Q: What chemical problem does this site on arsenate reductase from Piscirickettsiaceae pose for a nanobody?

A: Its helices and loops mix hydrophobic side chains with charged and polar ones. A binder has to cover the greasy parts without leaving polar groups buried and unpaired. All structures and binding effects here are computed, not measured.

Q: These are the sequences, each numbered sequentially rather than by an antibody scheme.

Target: MKHAIIYHNPRCSKSRQTRTLLEENGFEIEEVRYLDTPPTVEMMDTLCDLLGVAPTEIVRTGEAEFKALGLSLKDNATNRQAWLEILHQHPKLIQRPIVRIGDKAVIGRPPENVLSLF

Starting nanobody: EVQLVESGGGLVQPGGSLRLSCAASGRTFSSGSMAWFRQAPGQEREFVAGIWLKYDFLLYADSVRGRFTNSRDNSKNTLYLQMNSLRAEDTAVYYCAALGGGSIFTTKQYLEYGYWGQGTLVTVSS

Modelled complex:
Amino acid sequence: MKHAIIYHNPRCSKSRQTRTLLEENGFEIEEVRYLDTPPTVEMMDTLCDLLGVAPTEIVRTGEAEFKALGLSLKDNATNRQAWLEILHQHPKLIQRPIVRIGDKAVIGRPPENVLSLF
Amino acid sequence: EVQLVESGGGLVQPGGSLRLSCAASGRTFSSGSMAWFRQAPGQEREFVAGIWLKYDFLLYADSVRGRFTNSRDNSKNTLYLQMNSLRAEDTAVYYCAALGGGSIFTTKQYLEYGYWGQGTLVTVSS
């Protein structure tokens, strides 16, 4: 049985489209609703490694919360541990959906990116 | 027990510079945040600049980014605010504050800061 983990907000259309692609390809899906259960710093660290990105690359800078905290990617860009903690404390800032299959991950933007994990 | 004492305020011409100091005494807040707020007459305190001590993570309000620089000297337990290119709208009482938890700053939630200095007046006038 094929197993996939999706980190998402189910209200997001990209998240729904990505889930649909996984279901159509026979995956057993484990959902993580990261707004309800924010990923730990360790889990975010692992996901960034699997995605091949720095944490700043998955920050949603368009969120009102980003501006309200006074955050900027102009400052502290190389401070990995701080950004991981920020994403844990403020999960609305996490780019979604993130799909993990085994030791690989992609961001489902566009949703078809998950096809590369098959 | 933490006490915060600001110094370095004064009268300066537009375009001038000042450096504010905030000497913290007592226990070092290795996991907390410190910030500068300012208050002009008739206004609420507004966030100016901050540091999340655990990570040396620096934040600036948009109105001061590029003109003000926040820094600290760990050996002296002192936070500094270097203010350059000062403008009349920078006139305010400047307060040093420390956040009592492990959270990063909030620019809107000044009431979450549990420790405050007495303030130092900065007047920018031609």
């Amino acid at each position: 049985m094929k197993h996939a983990i999706i980190y998402h907000n189910p209200r997001c259309s990209k998240s729904r489209q990505t889930r649909t692609l996984l279901e159509e390809n026979g995956f057993e899906i484990e959902e993580v609703r990261y707004l309800d259960t924010p990923p730990t710093v360790e889990m975010m660290d692992t996901l960034c490694d699997l995605l091949g990105v720095a944490p700043t690359e998955i920050v949603r800078t368009g969120e009102a919360e980003f501006k309200a905290l006074g955050l900027s990617l102009k400052d502290n860009a190389t401070n990995r541990q701080a950004w991981l903690e920020i994403l844990h404390q403020h999960p609305k800032l996490i780019q979604r959906p993130i799909v993990r299959i085994g030791d690989k991950a992609v961001i489902g933007r566009p949703p078809e990116n998950v096809l590369s994990l098959f | 027990e933490v006490q915060l004492v600001e110094s370095g305020g004064g009268l300066v011409q537009p375009g001038g510079s000042l450096r504010l100091s905030c000497a913290a005494s007592g226990r070092t807040f290795s996991s907390g945040s410190m910030a500068w707020f300012r208050q002009a007459p008739g206004q609420e305190r507004e966030f100016v600049a901050g540091i999340w001590l655990k990570y040396d993570f620096l934040l600036y309000a948009d109105s001061v980014r590029g003109r003000f620089t926040n820094s600290r000297d760990n050996s002296k337990n002192t936070l500094y605010l270097q203010m350059n290119s000062l403008r009349a709208e920078d006139t305010a009482v400047y307060y040093c504050a420390a956040l009592g938890g492990g959270s990063i700053f909030t620019t809107k939630q000044y009431l979450e800061y549990g420790y405050w200095g007495q303030g130092t007046l900065v007047t920018v006038s031609s």

How do they meet?

A: In the binder's CDR2 loop, Trp52, Tyr55 and Phe57 lie against a target helix bearing Ala82, Glu85 and Ile86. The binder's Leu58 makes a backbone hydrogen bond to target Asn76, its Leu59 touches target Leu71, and its framework Arg65 forms a salt bridge with target Asp75. This design is the running best until a mutant beats it. Every mutation is made on the running best and compared with it.

Q: Does Y55N, in CDR2, impair binding to the target?

A: Yes, predicted binding is impaired. Tyr55 rests against the target's Gln81 and Ala82, hydrogen-bonds to Glu85, and bonds through its backbone to Asn79. The shorter asparagine keeps only the Asn79 and Ala82 contacts, and binder Trp52 loses target Ile86. The ring's reach along the helix probably matters.

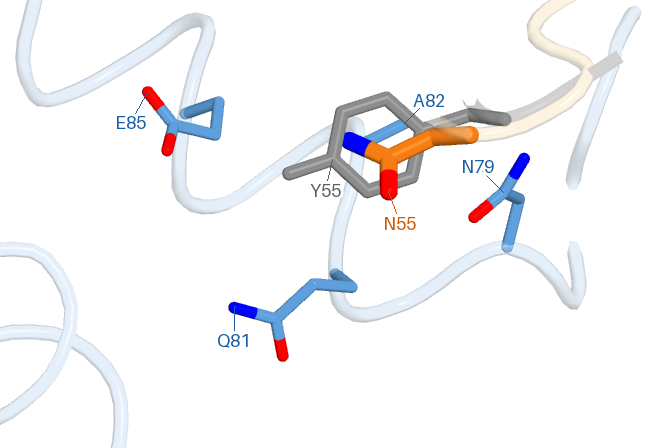
Y55N beside target Asn79, Gln81, Ala82 and Glu85, with the old side chain gray, the new one orange and target residues blue. Here and below, any dashes link polar atoms that lie close in one sampled model; a bond that most other predictions lack is treated as absent in the text.

Q: Does D56E, next along the loop, strengthen binding?

A: No, predicted binding stays about the same. Aspartate and glutamate carry the same charge, and both only graze the target's Asn76 and Asn79. Binder Leu59 gains a contact with target Gly70, without evident benefit.

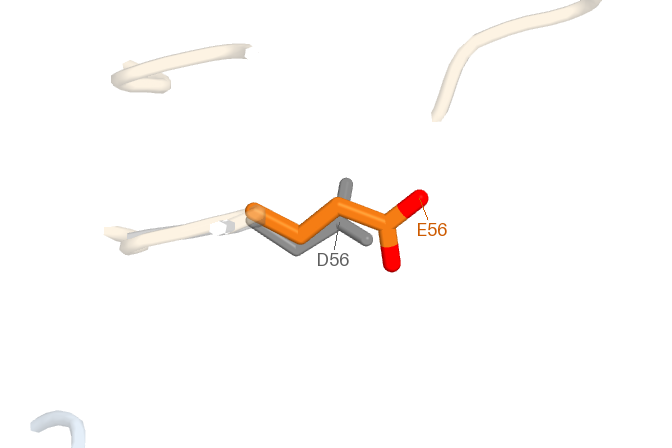
D56E, with no target residue close enough to be drawn.

Q: Would I104Q, in CDR3, strengthen how the binder grips the target?

A: No, modelled binding stays roughly where it was. Isoleucine and glutamine alike just brush the target's Gln89, so in this pose there seems little buried surface to lose by turning polar.

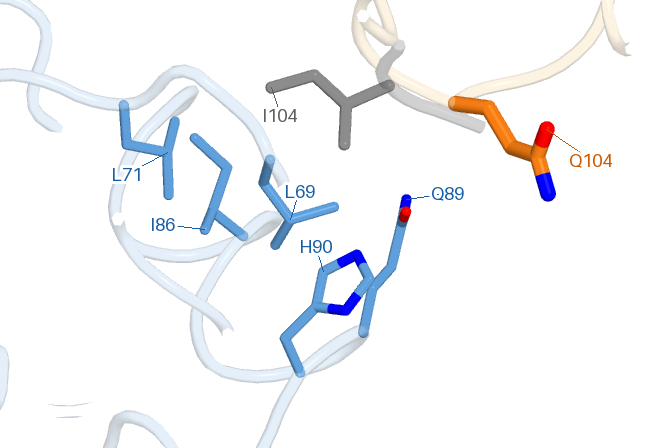
I104Q near target Leu69, Leu71, Ile86, Gln89 and His90.

Q: Does S103A, also in CDR3, raise, lower or preserve binding?

A: It is predicted to preserve it. The side chain hardly reaches the target's Gln89 before or after, so the serine hydroxyl appears dispensable.

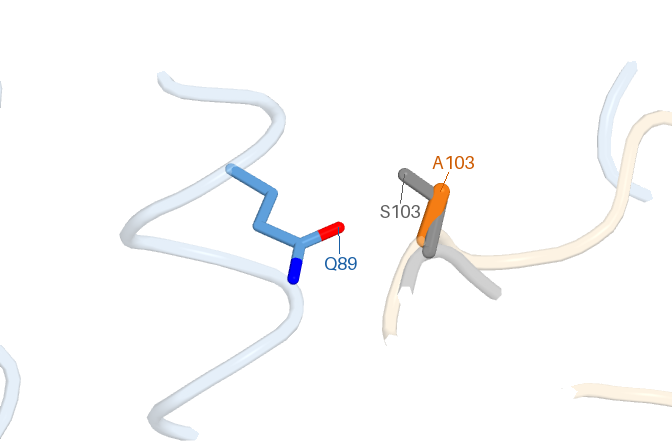
S103A near target Gln89.

Q: Does F57L, in CDR2, impair binding?

A: Yes, computed binding is impaired. Phe57 nestles among the target's Leu71, Asn76, Asn79, Ala82, Trp83 and Ile86, where loop meets helix. Leucine retains only Asn76 and Ala82. It is hydrophobic too, but apparently too small to span this patch. Binder Arg65 also comes up against target Lys74, putting like charges close together.

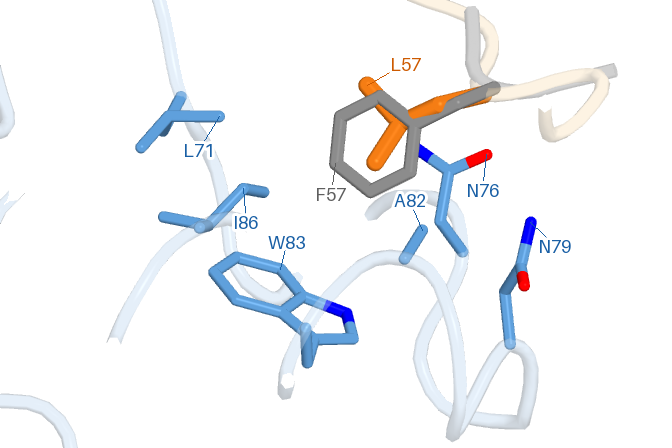
F57L among target Leu71, Asn76, Asn79, Ala82, Trp83 and Ile86.

Q: Does G102L, in CDR3, strengthen binding?

A: No, it is expected to stay about the same. Neither glycine nor leucine makes a lasting contact with the target, so the added bulk has nothing to cover. Binder Arg65 now touches target Lys74, to no clear effect.

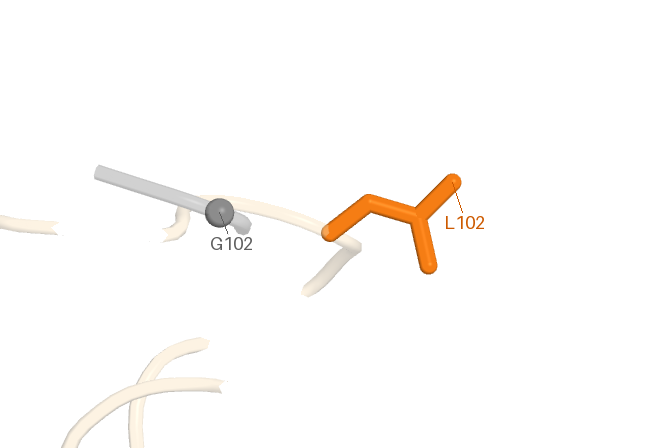
G102L, with the old binder laid onto the new pose and no target residue close enough to be drawn.

Q: Would W52S, in CDR2, strengthen the grip?

A: No, it greatly weakens the predicted grip. The broad indole of Trp52 covers the target's Ala82, Glu85 and Ile86, while serine holds no steady contact. Binder Ile104 picks up target Glu85 and binder Phe105 picks up target His90, but these evidently cannot replace the lost cover on the helix.

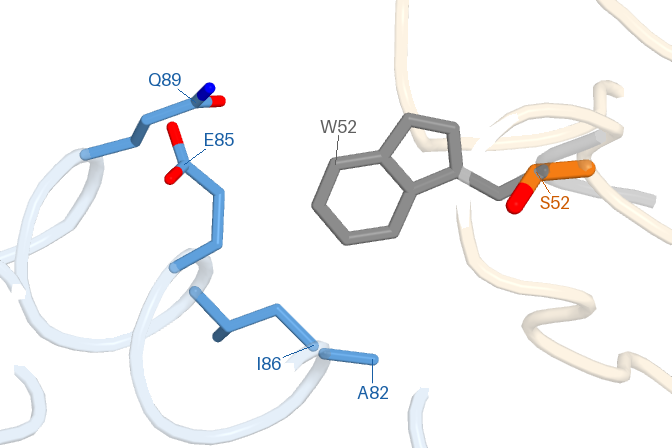
W52S beside target Ala82, Glu85, Ile86 and Qln89.

Q: Does W52Y raise, lower or preserve binding?

A: It lowers predicted binding sharply. Tyrosine is aromatic, yet it too fails to stay in touch with the target. The position seems to need the size and shape of tryptophan's fused rings.

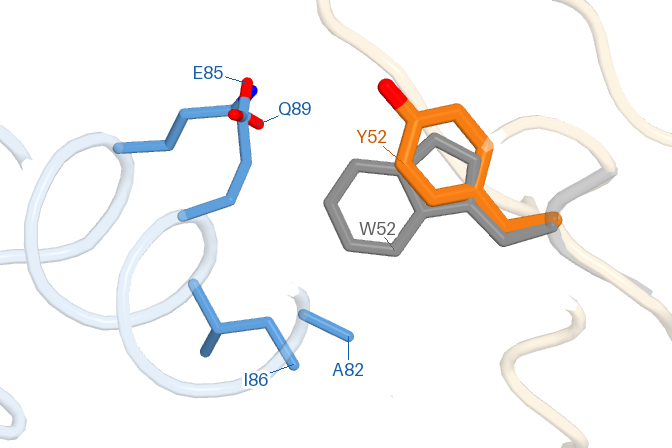
W52Y beside target Ala82, Glu85, Ile86 and Gln89.

Q: Does F105Y, in CDR3, impair binding?

A: No, modelled binding is left intact. Phe105 only skims the target's Leu69, whereas tyrosine settles against Leu69, Gln89 and His90 and hydrogen-bonds to His90. The contacts do not explain why this brings no gain, and the mutation is not kept.

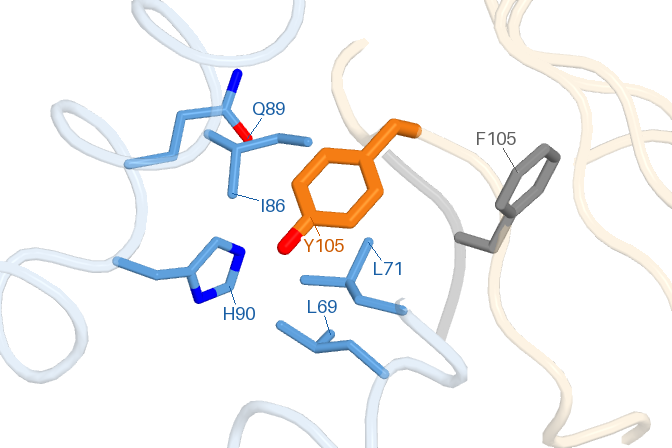
F105Y near target Leu69, Leu71, Ile86, Gln89 and His90.

Q: Does Y55S, in CDR2, strengthen binding?

A: No, predicted binding gets much weaker. Serine keeps the bonds to the target's Asn79 and Glu85 and still touches Ala82, but loses Gln81. Binder Trp52 comes away from Ala82 and Ile86, and binder Leu59 from Leu71. A new salt bridge from binder Lys54 to Glu85 does not rescue it. This suggests that the tyrosine ring supports its neighbours' packing, which hydrogen bonds alone cannot do.

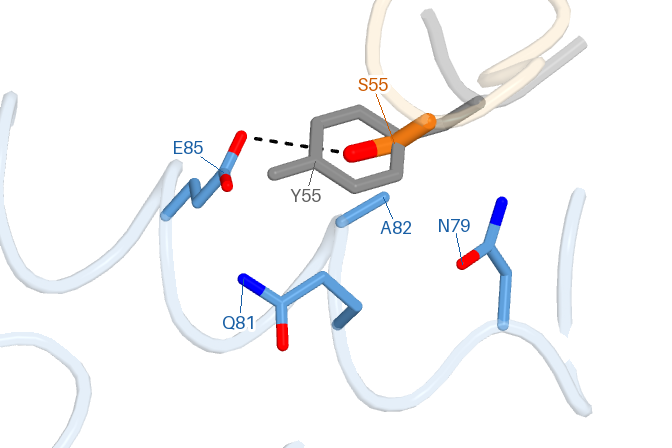
Y55S beside target Asn79, Gln81, Ala82 and Glu85.

Q: Would T107I, in CDR3, strengthen the grip?

A: Yes, it strengthens predicted binding, and this mutant becomes the running best. Neither threonine nor isoleucine contacts the target steadily, so the effect is probably indirect, perhaps a resettling of CDR3. Binder Ile104 now leans on target Leu69, and binder Lys108 hydrogen-bonds to the backbone of target Ala68. The gain comes even though the binder's Trp52 loses Ala82 and its Leu59 loses Leu71.

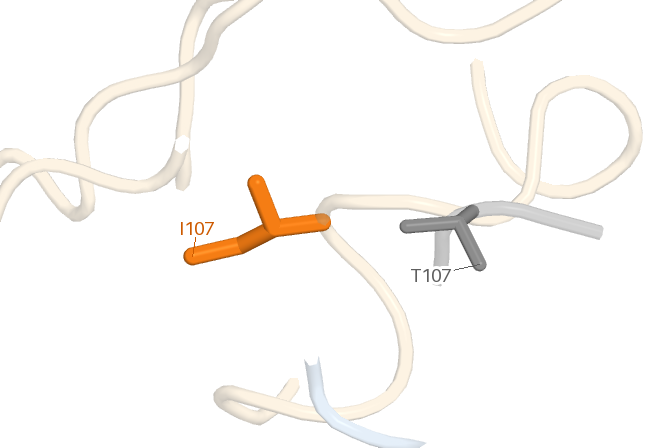
T107I, with the old binder laid onto the new pose and no target residue close enough to be drawn.

Q: With Ile107 in place, does F105Y raise, lower or preserve binding?

A: It preserves it in the prediction. Here phenylalanine and tyrosine both rest on the target's Leu69, and the added hydroxyl finds no partner on the target.

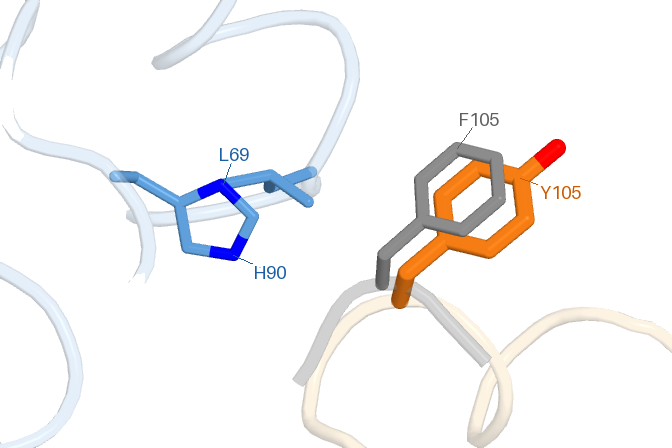
F105Y near target Leu69 and His90.

Q: Does K108R, in CDR3, impair binding?

A: No, computed binding is left intact. Arginine keeps the positive charge but swaps lysine's hydrogen bond to the target's Ala68 backbone for packing against Leu69 and Gly70. The trade appears even, and Lys108 stays.

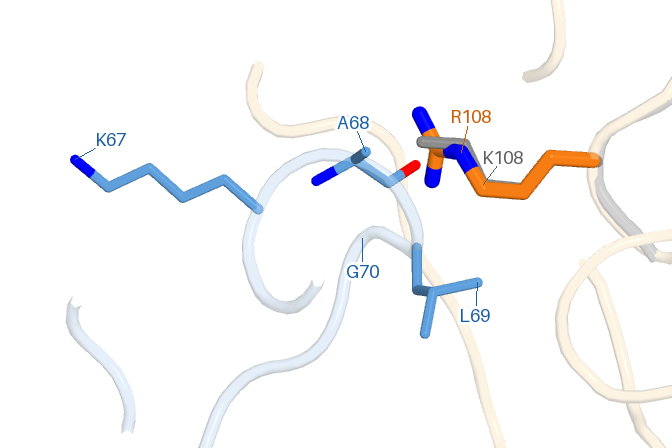
K108R near target Lys67, Ala68, Leu69 and Gly70.

Q: Does F57M, in CDR2, strengthen binding?

A: No, modelled binding gets far weaker. Methionine still reaches the target's Asn76, Ala82, Trp83 and Ile86, but gives up Leu71 and Asn79. A slim, flexible chain probably fills this space less well than a flat, rigid ring. A new contact between binder Lys108 and target Gly70 does not compensate.

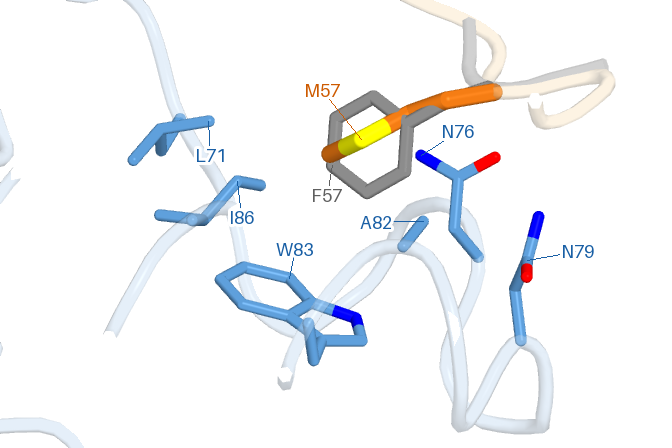
F57M among target Leu71, Asn76, Asn79, Ala82, Trp83 and Ile86.

Q: Would L58V, in CDR2, strengthen the grip?

A: Yes, it is predicted to strengthen binding, and it joins T107I in the running best. Both residues hydrogen-bond to the target's Asn76 through their backbone, while neighbouring binder Leu59 regains target Leu71. Valine is beta-branched and favors an extended backbone, so it may steady this stretch against the target.

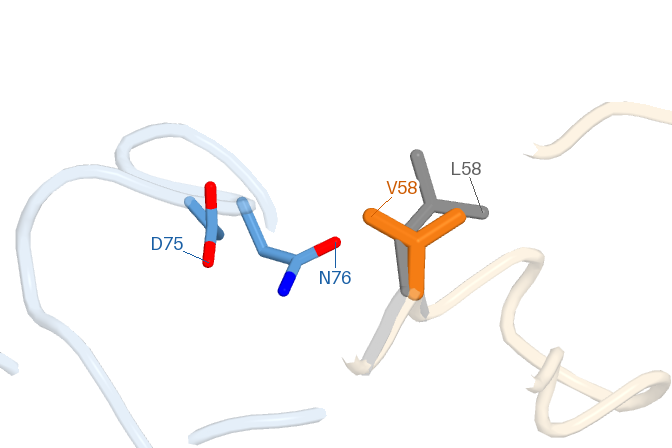
L58V near target Asp75 and Asn76.

Q: Does F105E, in CDR3, raise, lower or preserve binding?

A: It raises predicted binding, so this mutant is the new running best. Phenylalanine's contact with the target's Leu69 gives way to glutamate lying against His90 and hydrogen-bonding to it, while binder Ile104 lets go of His90. A carboxylate is a good partner for histidine. Tyrosine bonded to His90 in the starting design without a gain, so the charge or the changed background may matter beyond the bond itself.

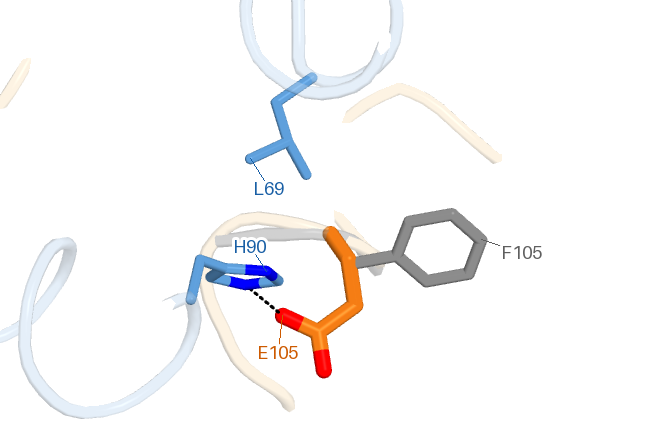
F105E near target Leu69 and His90.

Q: Does F57I, in CDR2, impair binding?

A: Yes, predicted binding is severely impaired. Isoleucine touches only the target's Ala82, Glu85 and Ile86, abandoning Leu71, Asn76, Asn79 and Trp83. Binder Trp52 shifts from Glu85 and Ile86 to Gln89, and binder Tyr55 loses Gln81. New contacts from the binder's Asp56 backbone to Asn79 and its Arg65 to Asp75 do not make up for this. The phenyl ring seems to keep the whole loop in register.

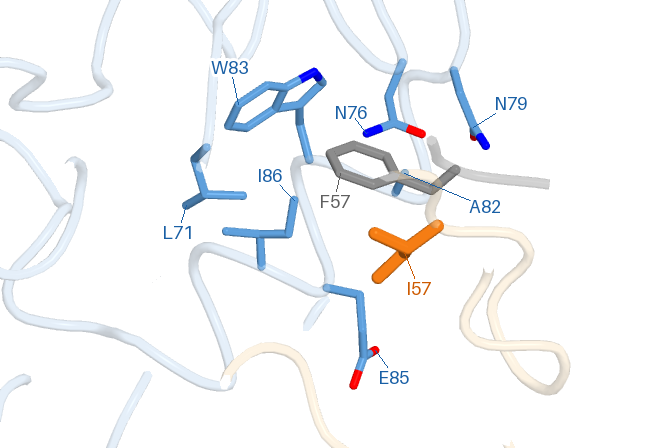
F57I among target Leu71, Asn76, Asn79, Ala82, Trp83, Glu85 and Ile86.

Q: Does Y55N strengthen binding in the present background?

A: No, computed binding gets much weaker. Tyrosine here lies across the target's Gln81, Ala82 and Glu85. Asparagine keeps Ala82 and the backbone bond to Asn79, and hydrogen-bonds to Glu85, which also gains a salt bridge from binder Lys54. But Gln81 is lost, binder Trp52 leaves Ile86, and binder Phe57 leaves Asn79. Again, polar bonds seem a poor substitute for the ring's packing.

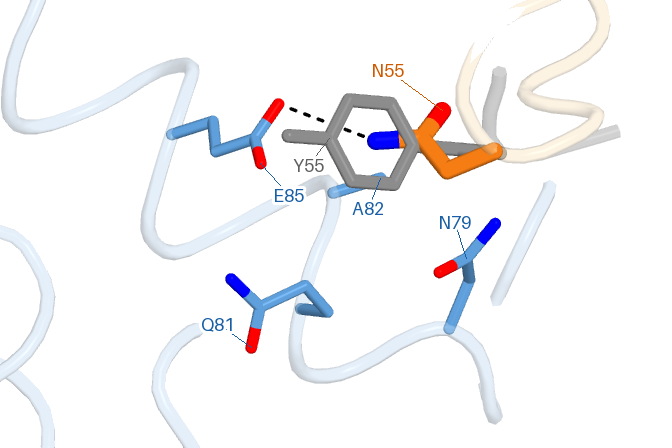
Y55N beside target Asn79, Gln81, Ala82 and Glu85.

Q: Which design is best overall?

A: The one carrying L58V+F105E+T107I. Its predicted binding is far better than the starting design's, and its interface is modelled with confidence.

Final nanobody: EVQLVESGGGLVQPGGSLRLSCAASGRTFSSGSMAWFRQAPGQEREFVAGIWLKYDFVLYADSVRGRFTNSRDNSKNTLYLQMNSLRAEDTAVYYCAALGGGSIETIKQYLEYGYWGQGTLVTVSS

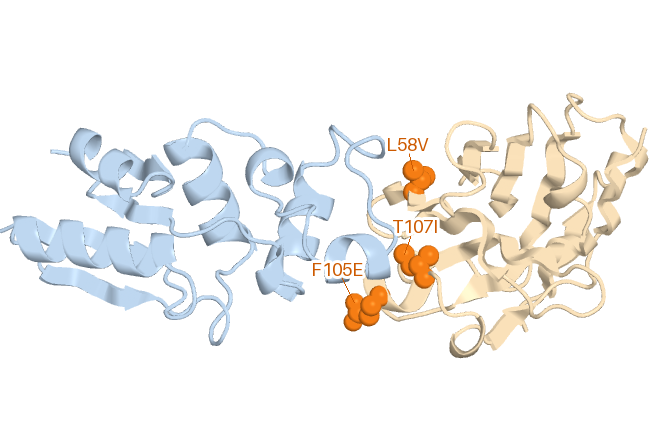
The whole final complex, with the target pale blue, the binder pale orange and the side chains that differ from the start as orange spheres.

Q: What does this target want from a binder?

A: The predictions favor an aromatic core in CDR2: Trp52 on the target's Glu85 and Ile86, Tyr55 along Gln81, Ala82 and Glu85, and Phe57 spanning the patch around Leu71, Trp83 and Ile86. Beside it they favor valine at binder position 58, its backbone bonded to target Asn76, with Leu59 on target Leu71.

In CDR3 they favor glutamate at 105, facing the target's His90, and isoleucine at 107, which seems to act indirectly. The final model also has binder Ile104 on target Leu71 and Ile86, and binder Lys108 bonded to the target's Ala68 backbone. Framework Asp62 and Arg65 form salt bridges with target Lys67 and Asp75, though no mutant tests them. Binder positions 56, 102, 103, 104 and 108 accept the substitutions tried without a predicted gain.

The changes to avoid are those that shrink the core: serine or even tyrosine at 52, small polar residues at 55, and non-aromatic hydrophobic residues at 57. In these predictions, extra polar bonds do not repay the loss of a well-fitted ring.